Biochemist: Which surface does this minibinder cover? The target is an iron transporter from Pseudomonadota, possibly just one domain of it.

Target: MKKQITLTTLGLLISSMANAGEHPIGDPVEKNGMELAAVYLQPVKMEPMLPGMMQPSDIHLEADIHAIKGNKNGFGEGEWIPYLSIDYEIRKQGSDWRTFGSFMPMVASDGPHYARNIKLDGAGKYELRYHIEPPPINGFYRHTDKETGVGKWWQPFDLKWEFTYLGAGKKGGY

Starting binder: MSKVELIIKYLKEKGDDNLAQRVVRLKDMAKRNKEPISVEKALELAYFHLGGKFDDLLEYLEEN

The predicted pose of the binder on its target:
């Protein structure tokens, strides 16, 4: 019993080292029965490999979106929200540089998320905007009968954050 | 008509109105960001959602 407590403590230290490459962008937001977080890390390799995904990139930008307790759309607490449409816009402060695009759903060893590899414009401060649309945009149905129905979907919304990118000179660029 | 506009037209004609709406939003984001419309971003989105029908879109673009 005491050895397991020691291994759990060591495991937490190992987990902390394994997560050292992830950089939260601001604070998570609760909205529409979901917790939404923006995170970036080093670029990753993905499949399928599309031509636009072969371009050099600086970060892997993620939207991590899970149901909170009391979700009205049929998801249990902590469940990943599938079929979302998430578009991003990024602007570099003090510059005319901008980029935009759409996230793709994907899965990593820690579970499913929405993400894209992105090329930034060097070190600096950036503004981030997500535009989020509910699952019906991607063909996801809900039940509406009295016995099995779930609540109406929420209206599309935006989230905004700022982040500082330290540049490609450091490993991971964060 | 730009290629992005042709993609939107094609998707609406095929009844893929939801995907067409997503491509319209990409076009609006390009304008808002004062950036040229990237046909690659629209084609990537269409590739994920059209599956085996993606080649039909490419043929349409070549013919129009």
């Amino acid at each position: 019993m005491k050895k397991q407590i020691t291994l759990t403590t060591l495991g937490l230290l190992i987990s902390s080292m394994a997560n050292a490459g992830e950089h939260p962008i601001g604070d998570p937001v609760e909205k529409n029965g979901m917790e939404l977080a923006a995170v970036y890390l080093q670029p990753v390799k993905m499949e399928p490999m599309l031509p636009g995904m072969m371009q050099p990139s600086d970060i892997h930008l993620e939207a991590d979106i899970h149901a909170i307790k009391g979700n009205k759309n049929g998801f249990g607490e902590g469940e990943w929200i599938p079929y979302l449409s998430i578009d991003y816009e990024i602007r570099k402060q003090g510059s005319d540089w901008r980029t935009f695009g759409s996230f793709m759903p994907m899965v990593a060893s820690d579970g499913p998320h929405y993400a894209r590899n992105i090329k930034l414009d060097g070190a600096g401060k950036y503004e981030l905007r997500y535009h989020i649309e509910p699952p019906p945009i991607n063909g996801f149905y809900r039940h509406t009968d009295k016995e099995t129905g779930v609540g109406k979907w929420w209206q599309p919304f935006d989230l905004k954050w700022e982040f500082t990118y330290l540049g490609a000179g450091k490993k991971g660029g964060y | 008509m730009s290629k992005v506009e042709l993609i939107i037209k094609y998707l609406k004609e095929k009844g893929d109105d939801n995907l067409a709406q997503r491509v319209v939003r990409l076009k609006d984001m390009a304008k808002r960001n004062k950036e040229p419309i990237s046909v690659e971003k629209a084609l990537e989105l269409a590739y994920f959602h059209l599956g085996g029908k993606f080649d039909d879109l490419l043929e349409y673009l070549e013919e129009n």

Structural biologist: Mainly a face of strands, including target residues D87, E89, F100 and R116, bordered by L50 in a loop and by I137 and N138 in a helical stretch. The binder lays its second and third helices across it. All structures and outcomes here are model predictions, untested by experiment.

Biochemist: Each variant is compared with the incumbent, the best design so far. Binder H49, in helix 3, rests against target N138. What happens to affinity with H49Y?

Structural biologist: Predicted affinity holds steady. Tyrosine also rests against N138, so either ring seems to serve. The incumbent stays.

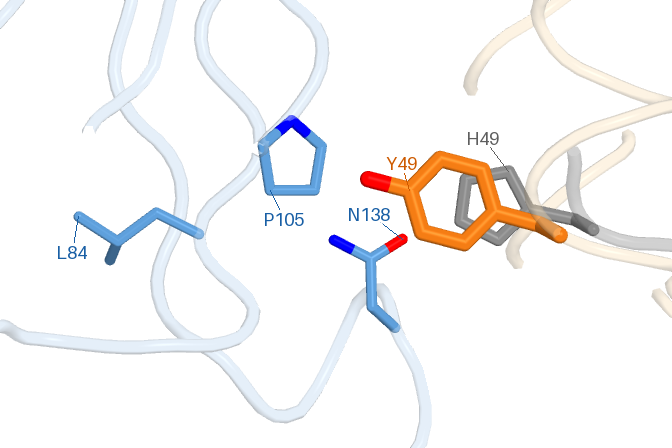
H49Y near target L84, P105 and N138, with the old side chain gray, the new one orange and target residues blue. Each close-up shows one of several predicted models, with close polar atoms joined by dashes; a bond that most other predictions lack is treated as absent in the text.

Biochemist: Binder E35, early in helix 3, lies against target F100. Would E35P be preferred?

Structural biologist: No, the incumbent is predicted to bind far better. The variant has no reliable placement on the target. Proline, directly before the binder's P36, may distort the start of the helix.

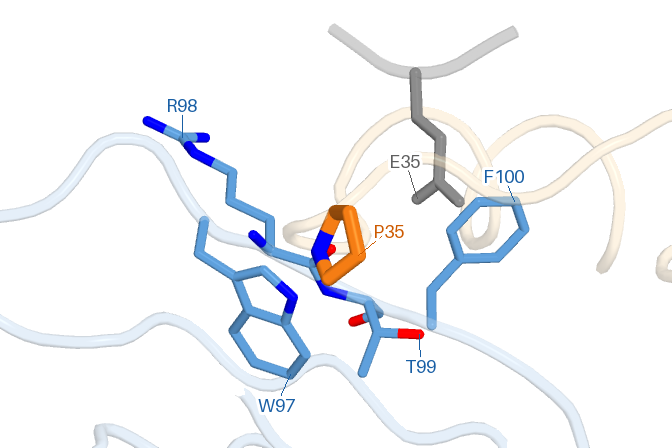
E35P overlaid on the incumbent's pose, with target W97, R98, T99 and F100.

Biochemist: Binder R22, in helix 2, hydrogen-bonds to target S85 and N138 and touches I137. Is R22L up, down or flat?

Structural biologist: Down, in the prediction. Leucine keeps the greasy contact with I137 but cannot make the hydrogen bonds, which probably explains the loss.

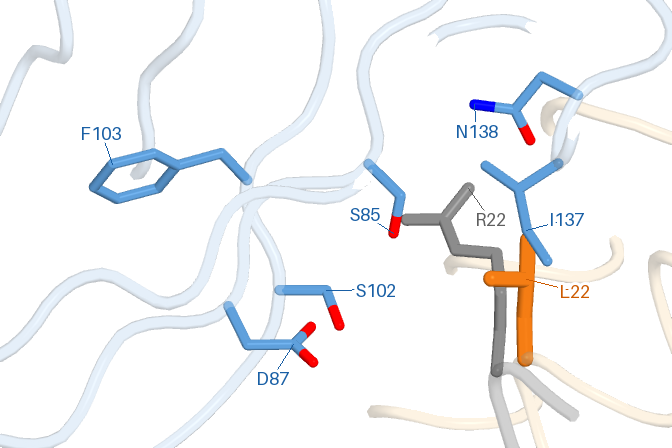
R22L with target S85, D87, S102, F103, I137 and N138.

Biochemist: Back to binder E35 and its contact with target F100. What does E35D do to affinity?

Structural biologist: Modelled affinity is about unchanged, so the edit is left out. The shorter aspartate leaves F100 and only grazes target R98, while binder N33 gains a hydrogen bond to target E89. E35's contact looks dispensable, suggesting that proline's problem is the backbone.

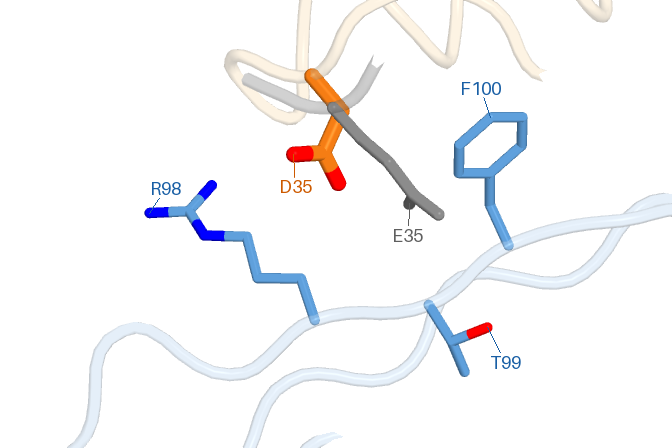
E35D with target R98, T99 and F100.

Biochemist: Binder R32, in the loop between helices 2 and 3, forms a salt bridge with target E89. Would R32Y be favored?

Structural biologist: No, its predicted binding is far weaker, and the model cannot settle on how it docks. Tyrosine removes the charge and puts a stiff ring in the loop; either could be responsible.

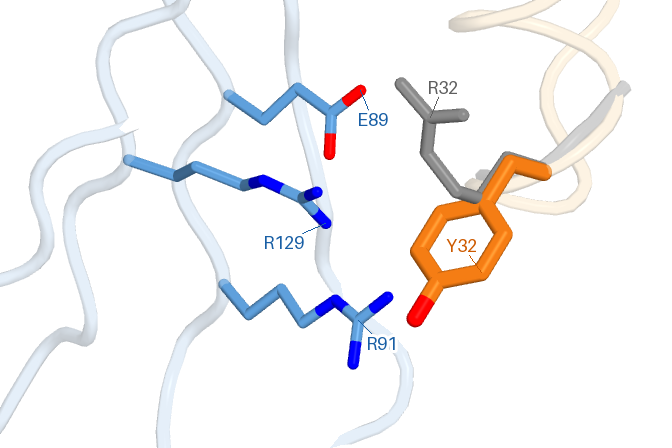
R32Y overlaid on the incumbent's pose, with target E89, R91 and R129.

Biochemist: Which way does binding go with R22E, reversing the charge of the binder residue that bonds to target S85 and N138?

Structural biologist: Far down, by prediction, with no dependable bound arrangement. Glutamate cannot donate arginine's hydrogen bonds, and nearby target D87 may repel it.

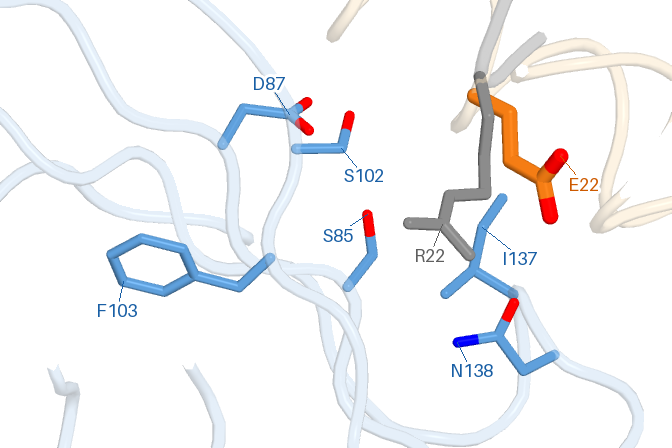
R22E overlaid on the incumbent's pose, with target S85, D87, S102, F103, I137 and N138.

Biochemist: Binder I37, in helix 3, has no consistent contact with the target. How does affinity respond to I37Q?

Structural biologist: Predicted affinity rises, and I37Q joins the incumbent. Glutamine makes no consistent contact either, though neighboring binder S38 now meets target F100. The helix may sit a little differently, but the contacts don't establish why.

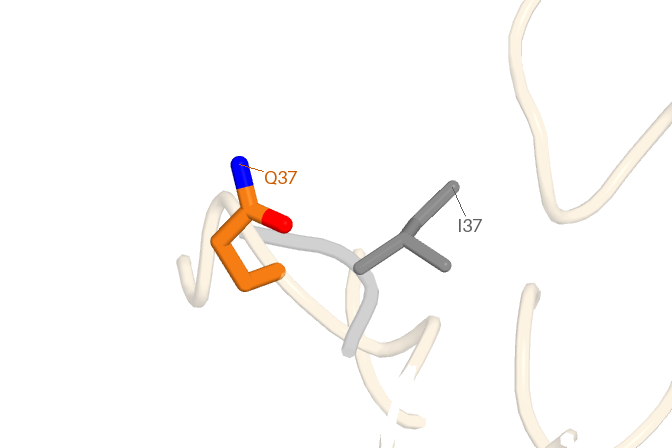
I37Q, with no target residue close enough to be drawn.

Biochemist: Binder A30, in helix 2, touches target F100. Would A30G beat this incumbent?

Structural biologist: Yes, it is predicted to bind better, and the edit is kept. Glycine only brushes F100, so added contact is not the explanation. Losing the methyl group may give the ring room or let the backbone turn more easily into the loop.

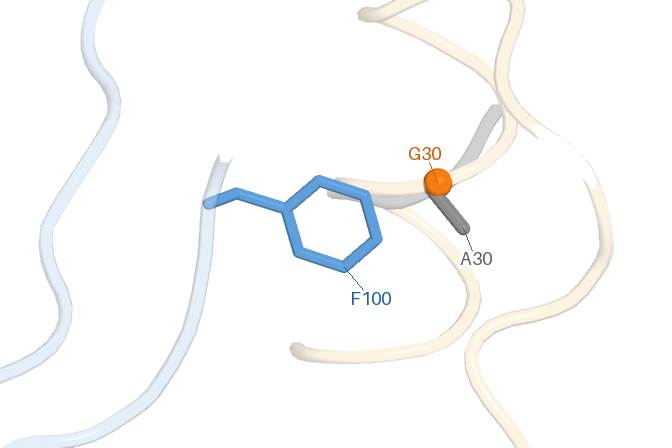
A30G beside target F100.

Biochemist: Now R22Y, a ring in place of the binder arginine that reaches target S85, I137 and N138. Up, down or flat?

Structural biologist: Sharply down in the model, which finds no trustworthy docking. A rigid ring with a hydroxyl probably cannot reproduce the reach and bonding of arginine's flexible chain and charged tip.

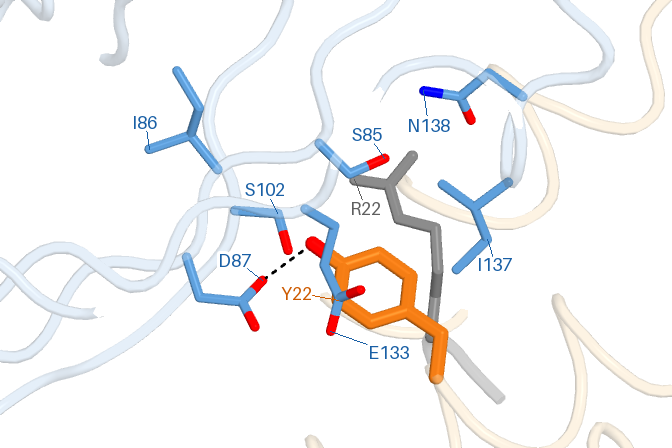
R22Y overlaid on the incumbent's pose, with target S85, I86, D87, S102, E133, I137 and N138.

Biochemist: Binder M29, in helix 2, lies across target D87, E89 and F100. What becomes of affinity with M29L?

Structural biologist: It rises in the prediction, so M29L is carried forward. Leucine touches the same residues, and the gain comes despite binder R32 now sitting near the like charges of target R91 and R129. Leucine is less flexible than methionine and may fill the spot at a lower cost in lost motion.

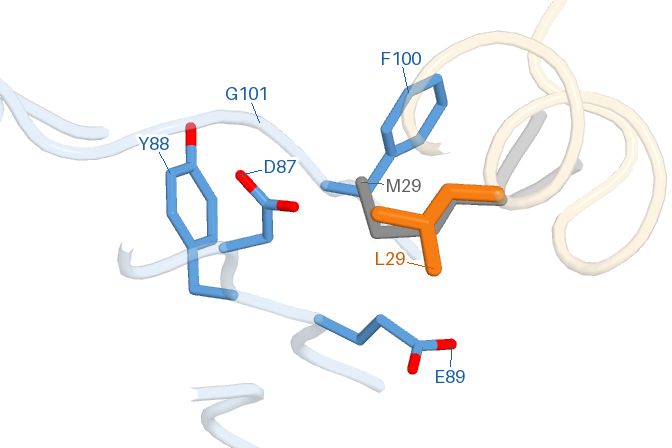
M29L with target D87, Y88, E89, F100 and G101.

Biochemist: R22K keeps the positive charge at the binder position bonded to target S85 and N138. Is it preferred?

Structural biologist: No, the incumbent is expected to bind better. Lysine retains I137 and the hydrogen bond to N138 but loses S85. Charge alone seems insufficient: arginine's broad guanidinium group can bridge partners that lysine's amine does not.

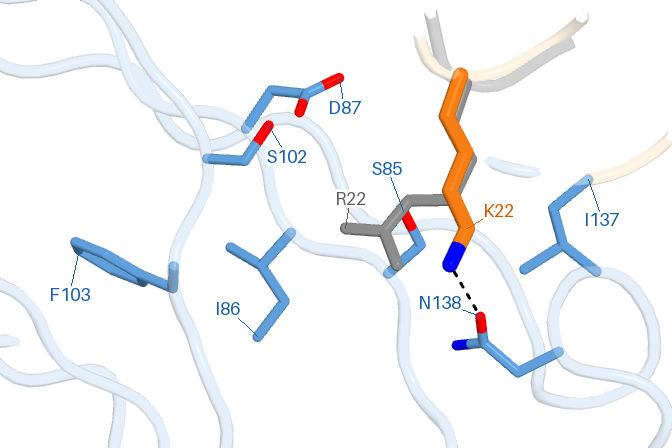
R22K with target S85, I86, D87, S102, F103, I137 and N138.

Biochemist: Binder S38, in helix 3, sits against target F100. Which direction does S38D take binding?

Structural biologist: The prediction is flat, and serine stays. Aspartate keeps the F100 contact, and its charge finds no evident partner.

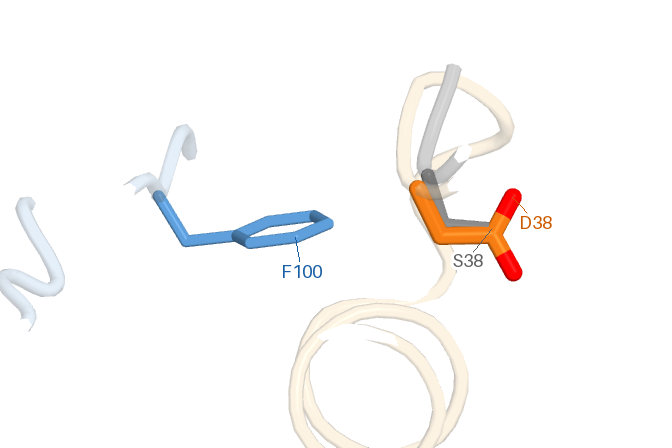
S38D beside target F100.

Biochemist: Binder E40, also in helix 3, makes no lasting target contact. What happens to affinity with E40R?

Structural biologist: Computed affinity falls. The new arginine comes close to target R116, so repulsion is the likely cause. Binder P36 also takes over from E35 against target F100.

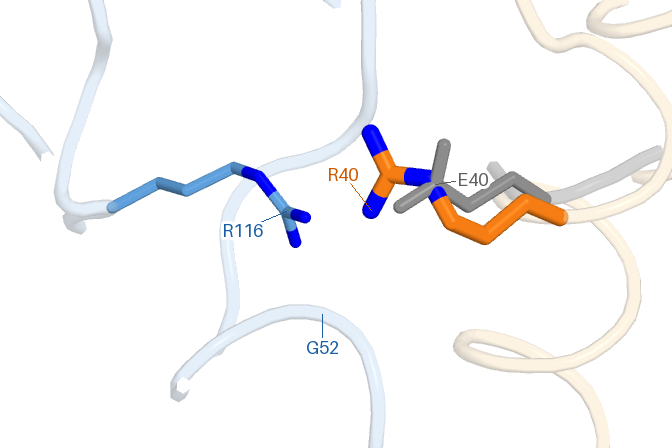
E40R with target G52 and R116.

Biochemist: Binder K34, at the start of helix 3, has no regular partner on the target either. Would K34M be preferred?

Structural biologist: Yes, it is predicted to bind better and becomes the incumbent. Methionine settles against target R98 and F100, plausibly because its nonpolar chain suits the arginine's stem and the aromatic ring. Binder Q37 now hydrogen-bonds to target T99 and the F100 backbone, and binder L29 makes a backbone hydrogen bond with R98. These gains apparently outweigh binder L26 leaving F100, L29 leaving D87, and R32 losing its salt bridge with E89.

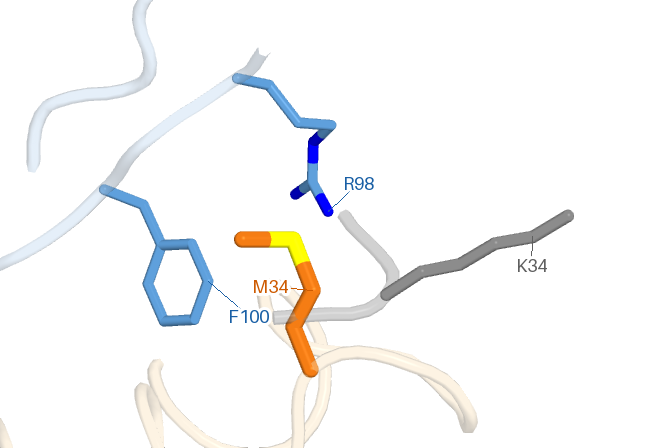
K34M with target R98 and F100.

Biochemist: Binder K41, in helix 3, hydrogen-bonds to the target's F100 backbone and touches G101 and R116, a like charge. Is K41E up, down or flat?

Structural biologist: Down, according to the model. Glutamate gains a salt bridge with R116 and a hydrogen bond to the target's S102 backbone, and binder R25 picks up target S85 and E133. But the F100 backbone bond goes, as does binder S38's contact with F100. Holding that part of the strand seems worth more than pairing the charges.

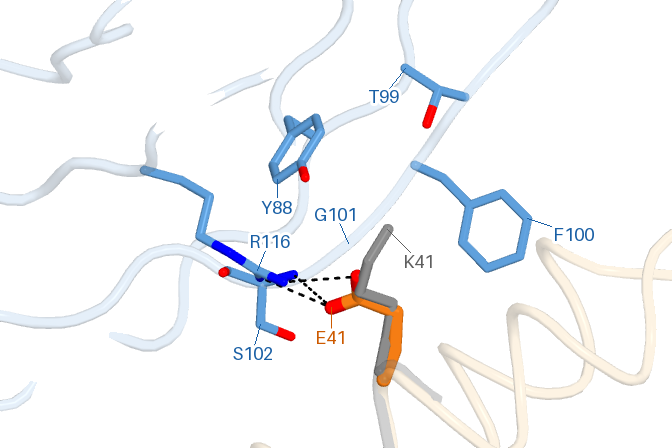
K41E with target Y88, T99, F100, G101, S102 and R116.

Biochemist: Binder Y47, in helix 3, leans on target L50. How does Y47F affect affinity?

Structural biologist: Predicted affinity stays about level, so tyrosine remains. Phenylalanine touches target P48 and P51 as well as L50, and binder E44 gains a hydrogen bond to the target's G52 backbone. The hydroxyl appears optional, and the added contacts bring no clear benefit.

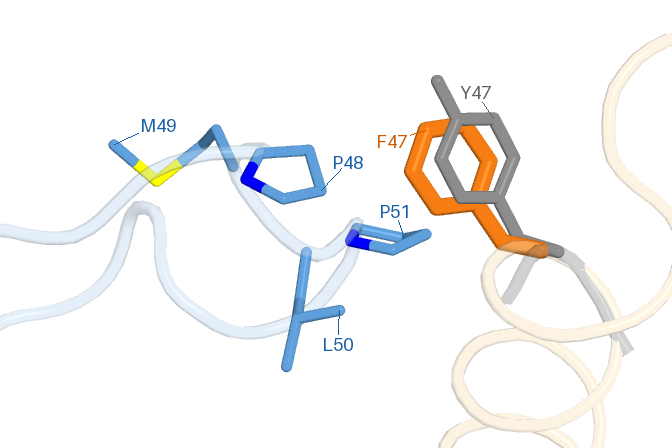
Y47F with target P48, M49, L50 and P51.

Biochemist: Binder E44, in helix 3, touches target L50 and forms a salt bridge with R116. Would E44A be chosen over the incumbent?

Structural biologist: No, the incumbent is predicted to bind far better, and the variant's placement becomes uncertain. Alanine has neither the charge for R116 nor the length for L50, and either loss could matter.

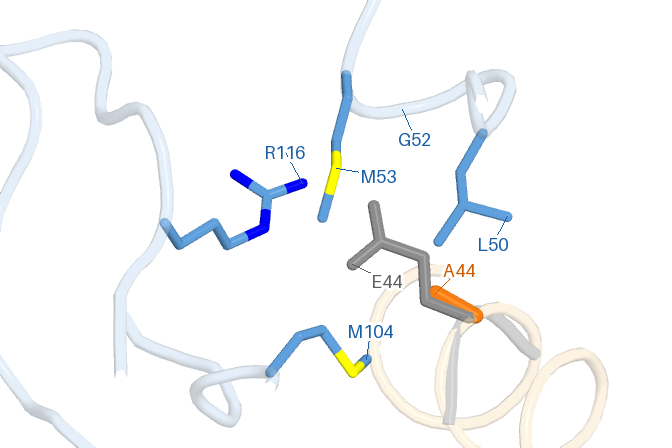
E44A overlaid on the incumbent's pose, with target L50, G52, M53, M104 and R116.

Biochemist: Binder F54, in helix 4, has no persistent target contact. Which way does F54Y move binding?

Structural biologist: Down, as modelled. Tyrosine just grazes target P51, and binder L45 gains contact with target M104. Neither explains the drop, though the hydroxyl might disturb the binder's own packing.

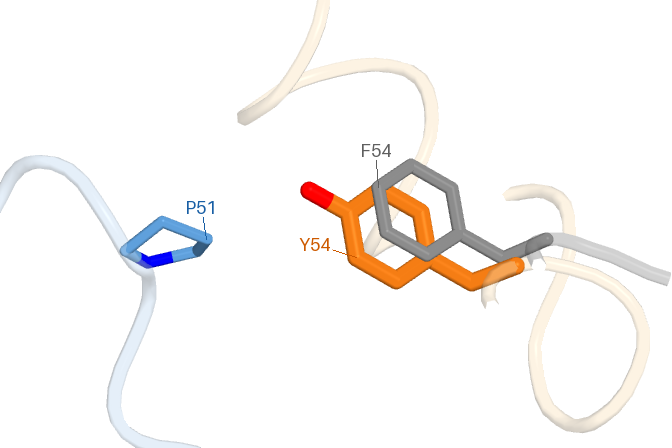
F54Y near target P51.

Biochemist: E44Q keeps the length but removes the charge of the binder residue that meets target L50 and R116. What happens to affinity?

Structural biologist: Predicted affinity falls steeply, with no convincing docked structure. Since nearly the same shape fares as poorly as alanine, the negative charge facing R116 is probably what counts.

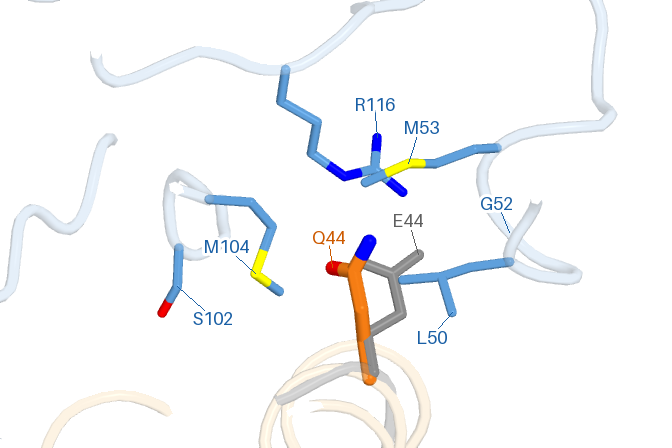
E44Q overlaid on the incumbent's pose, with target L50, G52, M53, S102, M104 and R116.

Biochemist: Which design comes out best overall?

Structural biologist: The one carrying I37Q, A30G, M29L and K34M. It is predicted to bind far better than the start, with a confidently modelled interface.

Final binder: MSKVELIIKYLKEKGDDNLAQRVVRLKDLGKRNMEPQSVEKALELAYFHLGGKFDDLLEYLEEN

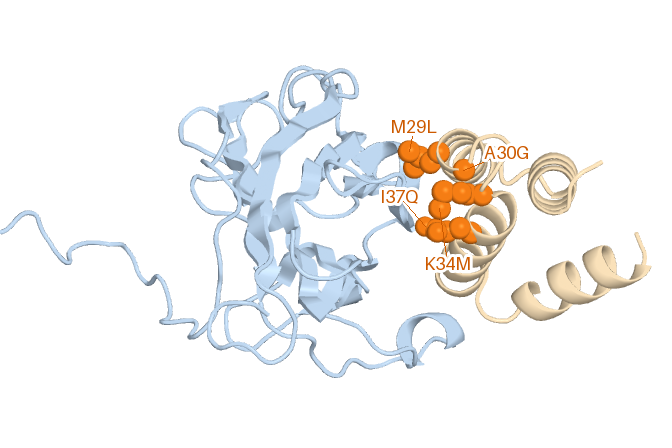
The final complex, with the target pale blue, the binder pale orange and side chains that differ from the start as orange spheres.

Biochemist: So what does this target want from a binder?

Structural biologist: The predictions favor arginine at binder position 22, bonding to target S85 and N138, and glutamate at 44, paired with target R116. Between these anchors, they favor a close fit around target R98 to F100: leucine at binder 29, glycine at 30, methionine at 34, glutamine at 37, and lysine at 41 holding the F100 backbone. Binder R25 against target D87 and F48 against target M104 also contribute contacts, though neither is varied here.

There is latitude at binder 38 for serine or aspartate, and at 47 and 49 for the alternative rings tried. The predictions argue against replacing R22, even with lysine, neutralizing E44, or reversing the charge at 40 or 41. They also disfavor proline at 35, tyrosine at 54, and tyrosine at 32, although R32's salt bridge itself appears expendable.